# Reworking a minibinder for a Teredinibacter DUF6795 protein

The target is a DUF6795 domain-containing protein from Teredinibacter turnerae.

Target sequence: MLFIKNPPPTSYVISSPLSGLLQKDGKPLPKTKIIRRLRWNSNEDGIEQEFYSDENGYFDLPAHEETLEIPALVQFVAKTDLYAIIDGERDQFWFSSKMDKDMDSEFESTPLGVVCDLESEEFGVNINGGLCLTKCVWENMPKEDDPNVP

Starting binder: MLSAREAYERGGEALLERLAALSKGNGPFDPEEVLEQYYYNFDHFPDDRFPNMPPPEYSDEQLEAFLQ

Structure prediction before any mutation:
Amino acid sequence: MLFIKNPPPTSYVISSPLSGLLQKDGKPLPKTKIIRRLRWNSNEDGIEQEFYSDENGYFDLPAHEETLEIPALVQFVAKTDLYAIIDGERDQFWFSSKMDKDMDSEFESTPLGVVCDLESEEFGVNINGGLCLTKCVWENMPKEDDPNVP
Amino acid sequence: MLSAREAYERGGEALLERLAALSKGNGPFDPEEVLEQYYYNFDHFPDDRFPNMPPPEYSDEQLEAFLQ
């Protein structure tokens, strides 16, 4: 009998919850469409989800989880892109990747006080083997070491 | 300096040698299945933000669990 090493189906957090304030040049962006694009091992074309900031510019992105059978020698990777739709065009303000299936692993800890300004310069940091390139800042954000390094 | 593909080829050969040594007490393995999973990492994660990832490094514990 051949040994086929398929792990049992397991829950993977593709994208952890993220809530914050969306701004442009210091001014909140109310009722603004946000596109979340998710990609992972068994779905590299990805999916897109639509969300909106509220009347005060706050957004609240829920977790997205999948039950996956990732073979034991395959490295799990999930990628999240966030775009604000401004005048019909996509303005990317977030990219993250995570290699760990657990919630919040694309951050060091649950982000607090998140503010994303579309006019900010993109900032990069490596977290848990993944990369975060973002126009957002948050209270417990890791300090910048080496932007744009994969 | 090795290309990403050359690094993966050397890593795959080394991985098979490690598994052969470990399998004596942990059960048989299929080399084709091993290399399919291993090379999936190279073939399915190129990205302009994430150029070719280096070959994965596996602990003995991970490989022993795979052989179980």

Nothing was measured here: all structures and binding effects come from computational prediction.

## The binder's loop and its flanking helices

The first variant, F50M/P51L/L63D, was compared with the starting binder as the reference. Loop residue F50 had rested against the target's L131, P51 had no consistent partner, and L63 in helix 3 grazed the target's L73. Under these changes, the predicted interface became much weaker. No reliable complex emerged, and the blame could not be pinned on one change.

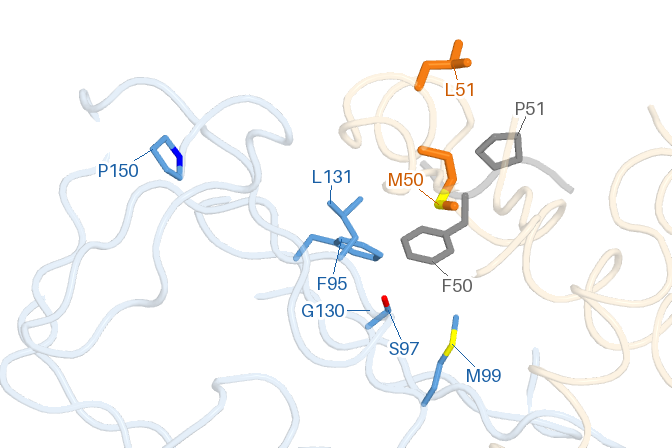
F50M and P51L with target F95, S97, M99 and L131, showing old side chains in gray, new ones in orange and target residues in blue. Here and below, any dashes link polar atoms that lie close in one sampled model; the description keeps to bonds found in a majority of the models.

L15I/Q37F/M53Q came next. L15 in helix 1 had brushed target L73, and loop residue M53 touched target M99. Q37 in helix 2 lay against target P71, L73 and V74, hydrogen bonding to the backbone of A72 and L73. The outcome was a large predicted loss of binding, with the binder's placement uncertain. Phenylalanine cannot make those side-chain hydrogen bonds, which may have contributed.

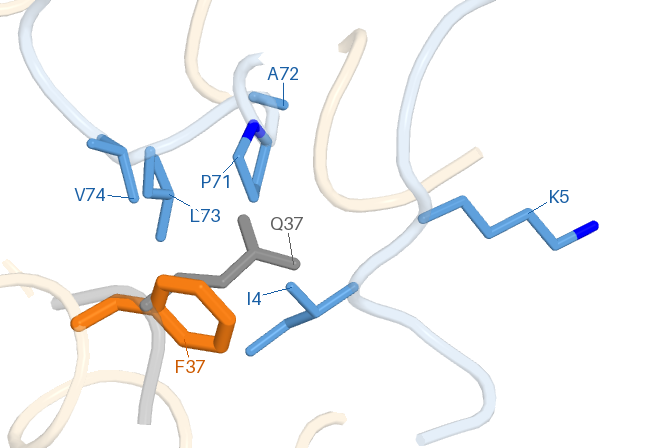
Q37F with target P71, A72, L73 and V74.

In E33M/F45E/D47Q, the original E33 had skimmed target F3, I4 and K5. F45, in helix 2, sat against target N41, V77 and K79, while loop residue D47 formed salt bridges with target R39 and K79. The computed effect was strongly unfavorable, leaving no dependable structure. Losing both an aromatic contact and a charge pairing could explain it.

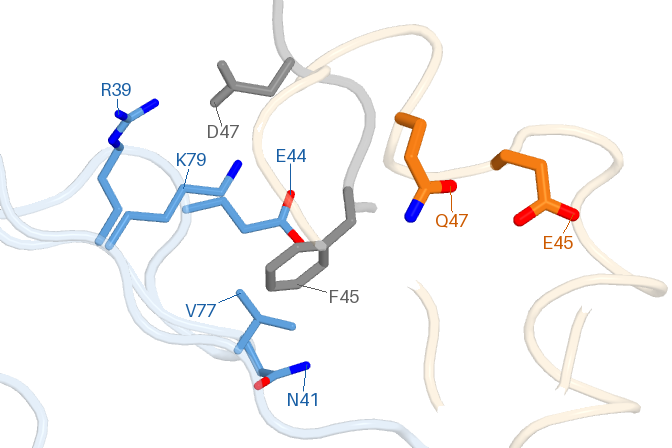
F45E and D47Q, overlaid on the earlier design's pose, with target R39, N41, V77 and K79.

## Around the target's L73 and Q75

N41A shortened a helix 2 side chain that had hydrogen bonded to the backbone of target L73 and Q75 and touched V74 and Q75. After this change, predicted affinity was lower. The binder could not be placed with confidence, perhaps because alanine gave up those bonds.

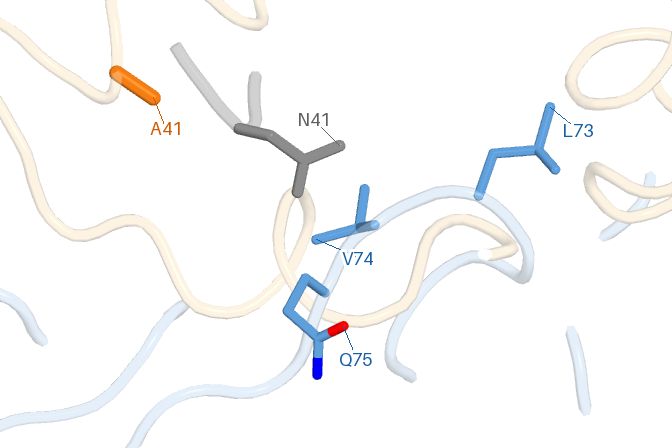
N41A, overlaid on the earlier design's pose, with target L73, V74 and Q75.

F50D/Y58F/L63Y replaced the ring beside target L131 and two neighbors of target L73: L63, which grazed it, and loop residue Y58, which leaned on it and hydrogen bonded to its backbone. Modelled binding trailed far behind the reference, with no trustworthy arrangement. The missing tyrosine hydroxyl was one suspect among several.

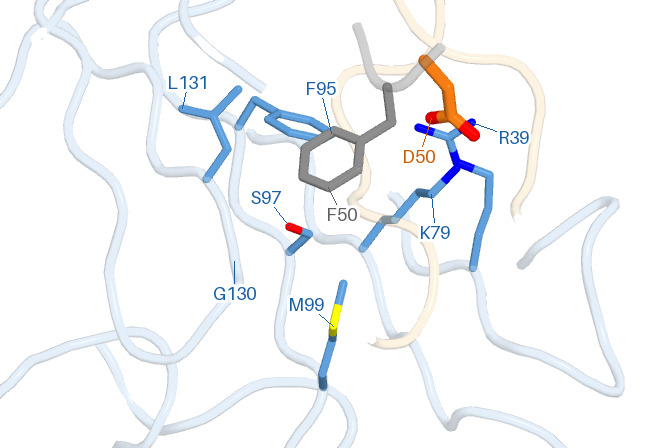
F50D, overlaid on the earlier design's pose, with target K79, F95, S97 and L131.

N26R/N41A/Q62E again removed the binder's N41 hydrogen bonds, this time also changing N26 in a loop and Q62 in helix 3, neither of which had a regular target partner. Applied together, the changes were predicted to be beneficial, and the variant became the reference. A41 only brushed target Q75 and V77, R26 and E62 made no lasting contact, and the binder's F50 gained a contact with target M99. Since N41A alone had hurt, the benefit presumably depended on one or both companions, though the contacts do not show how.

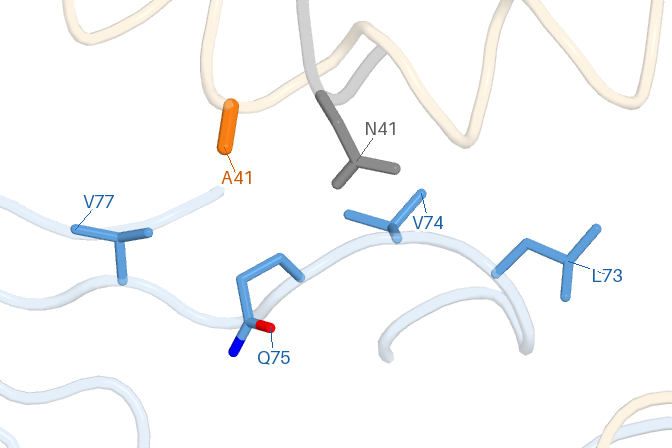
N41A with target L73, V74, Q75 and V77.

## Facing the target's K79

F45M swapped a ring for a flexible hydrophobic chain. In the reference, F45 touched target R39, W40, N41, E44, V77 and K79, and its backbone hydrogen bonded to K79. The predicted interface became neither stronger nor weaker, so F45 stayed. M45 kept the hydrogen bond and every partner except target N41, which the binder's Y40 picked up. Methionine apparently filled the space about as well.

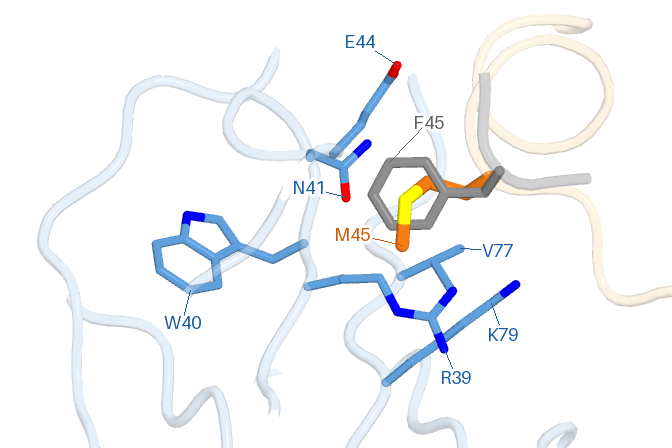
F45M with target R39, W40, N41, E44, V77 and K79.

P46V changed the adjacent loop residue, which had only glanced off target K79. The outcome was a predicted gain in binding, and this became the reference. V46 itself had no persistent target contact. However, the binder's Y40 now touched target N41 and hydrogen bonded to the backbone of S42, while the binder's F50 reached target F95. Removing proline's backbone constraint may have let its neighbors settle more favorably.

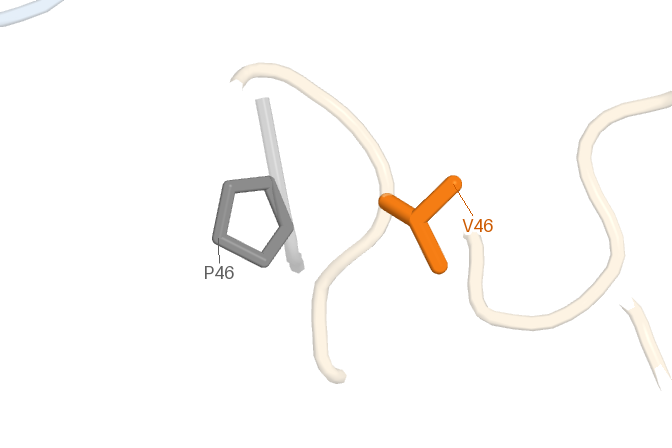
P46V, with no target residue near enough to be drawn.

F45W/Y58F/F66W altered three aromatic residues: F45 beside target V77 and K79, Y58 with its hydrogen bond to target L73, and F66 in helix 3, against target A72 and L73. The computed effect on binding was heavily unfavorable, and the complex was poorly defined. The tryptophans may have been too bulky, although the lost hydroxyl could also account for it.

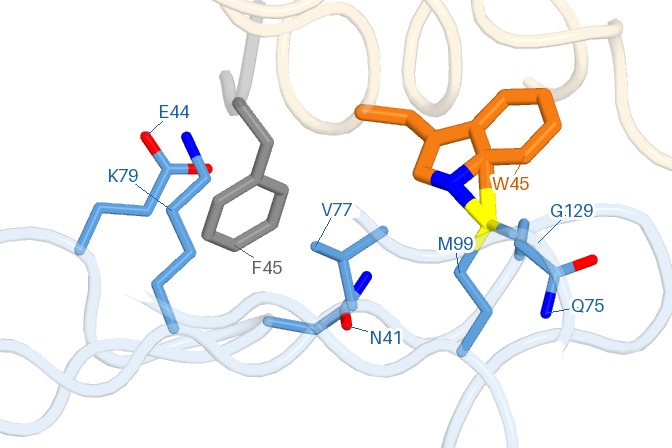
F45W with target N41, E44, V77 and K79.

## Between the target's M99 and L73

In E33T/M53F/Y58F, E33 had touched target F3, M53 had spanned target V77 and M99, and Y58 was bonded to target L73. After these changes, predicted affinity was much lower. T33 touched target I4 instead, and F53 kept M99 but lost V77. F58 still lay against L73, without the hydrogen bond. Every variant containing Y58F had fared badly, suggesting that the hydroxyl mattered, but the change was never tested alone.

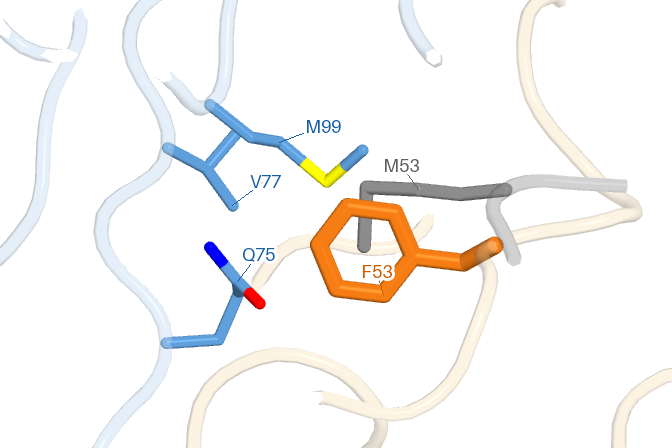
M53F with target Q75, V77 and M99.

L63M changed only the helix 3 leucine that grazed target L73. Modelled binding fell far short of the reference, with no reliable placement. So faint a contact hardly explains this. Leucine may have helped position the helix, which would also fit the losses in the variants carrying L63D and L63Y.

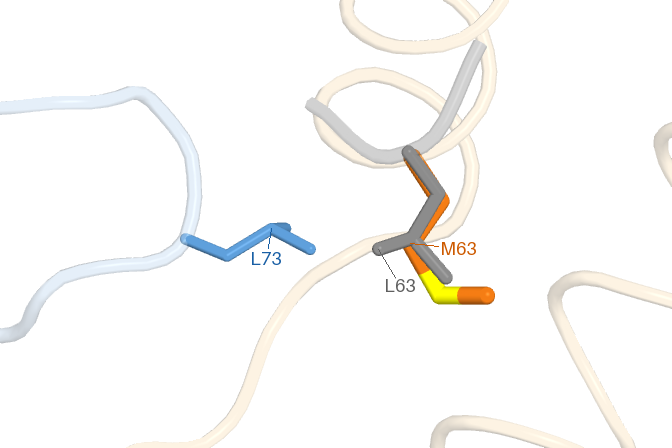
L63M, overlaid on the earlier design's pose, with target L73.

Q37F/P54L replaced the glutamine that lay along target P71, L73 and V74 and bonded to the L73 backbone, plus a loop proline that skimmed target M99 and G129. This pair was predicted to be highly detrimental, and the binding geometry was uncertain. Again position 37 had lost its hydrogen bond donor, though P54L might also have reshaped the loop.

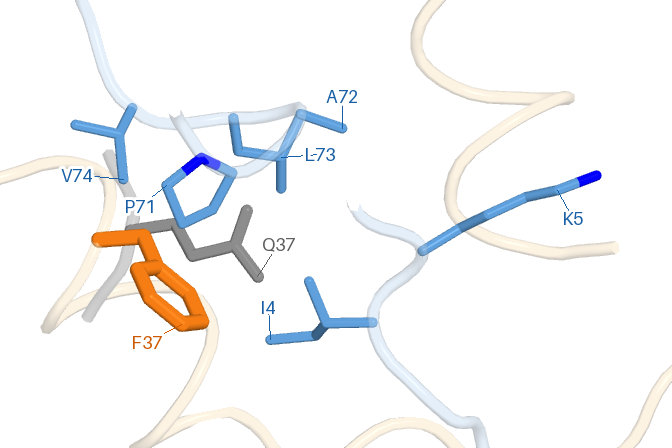
Q37F with target P71, A72, L73 and V74.

D47Y/M53Q changed the aspartate paired with target R39 and K79 and the methionine against target V77 and M99. Under these changes, the modelled interface weakened sharply and no dependable complex formed. Removing a charge from a basic patch and putting an amide on a greasy one were both plausible causes.

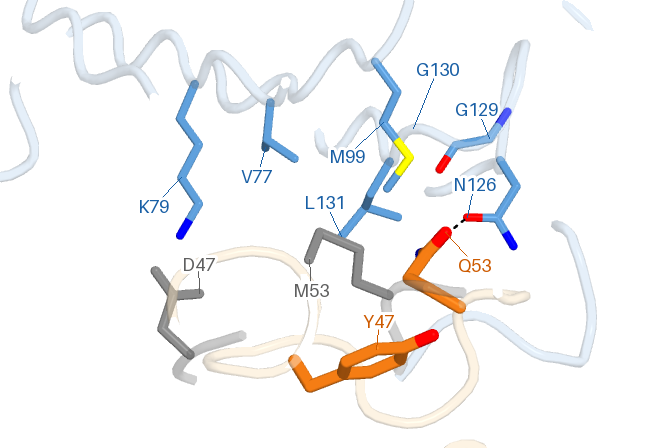
D47Y and M53Q with target V77, K79, M99 and L131.

## The helix edges and the target's strands

Y38I/Q68E involved a helix 2 tyrosine that brushed target L73 and the binder's terminal residue, which had no stable partner. The outcome was a large predicted loss of binding, with the binder's position unresolved. The contacts offer little explanation, though Y38 may have supported the binder's own fold.

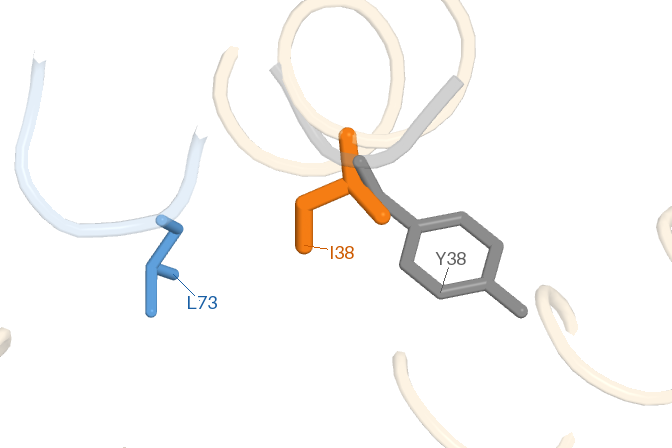
Y38I with target L73.

Q37R/F50D placed charges at two contact sites. Q37 had lain along target P71, L73 and V74, bonding to the L73 backbone, while F50 now touched target F95, S97, M99, G130 and L131. The computed effect was favorable, making this the reference. R37 hydrogen bonded to the backbone of target A72 and stayed against L73 and V74. D50 formed a salt bridge with target K79 and a hydrogen bond to S97, while still touching F95 and L131. These polar links probably outweighed the lost contacts, including binder F45 with target N41 and binder R49 with target F95. Neither change can be credited alone, and F50D's earlier poor showing may have reflected its companions or the different reference.

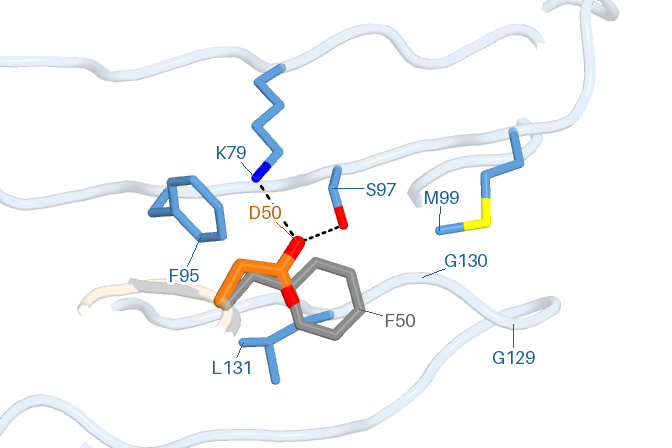
F50D with target K79, F95, S97 and L131.

L67E put a charge in helix 3, replacing a leucine with no sustained target contact. After it, predicted affinity was far lower and the complex could not be reliably modelled. No lost contact accounts for this, but the leucine may have helped hold the binder together.

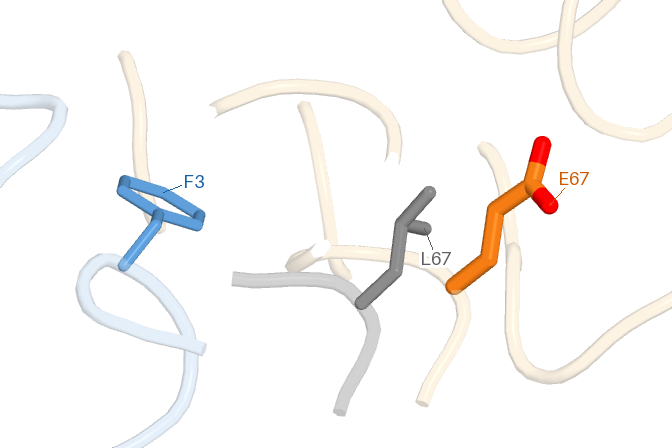
L67E with target F3.

## The whole interface

The best design carried N26R/Q37R/N41A/P46V/F50D/Q62E. It was predicted to bind far better than the starting binder, with a confidently modelled interface.

Final binder: MLSAREAYERGGEALLERLAALSKGRGPFDPEEVLERYYYAFDHFVDDRDPNMPPPEYSDEELEAFLQ

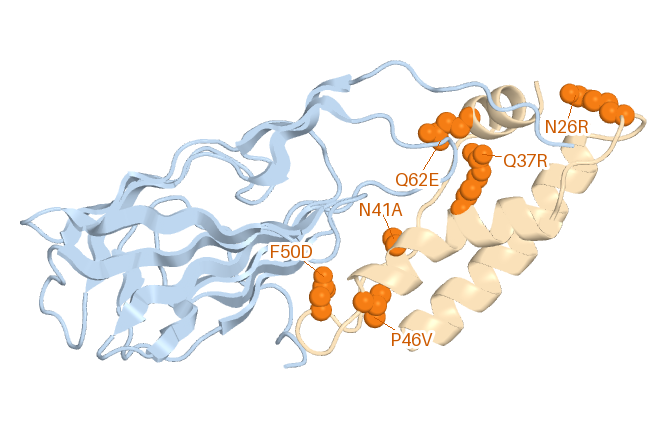
The final complex, with the target in pale blue, the binder in pale orange and side chains that differ from the start as orange spheres.

The predictions favor a binder that covers the target's A72–V74 loop with hydrophobic side chains, here V34, Y58 and F66, while hydrogen bonding to its backbone through R37 and the Y58 hydroxyl. Against the target's basic R39 and K79 they favor acids: D47 paired with both, and D50 with K79. The binder's R49 added a salt bridge to target E122.

Position 45 suited phenylalanine or methionine, and M53 bridged target V77 and M99. Valine did better than proline at 46, and Y40 reached target S42 and E44. Alanine at 41 was favored only alongside R26 and E62.

The predictions argue against replacing L63 or L67, despite their minimal contact with the target. With less certainty, because the changes came in groups, they also discourage phenylalanine at 37 or 58, glutamate or tryptophan at 45, and replacing Y38, D47 or M53.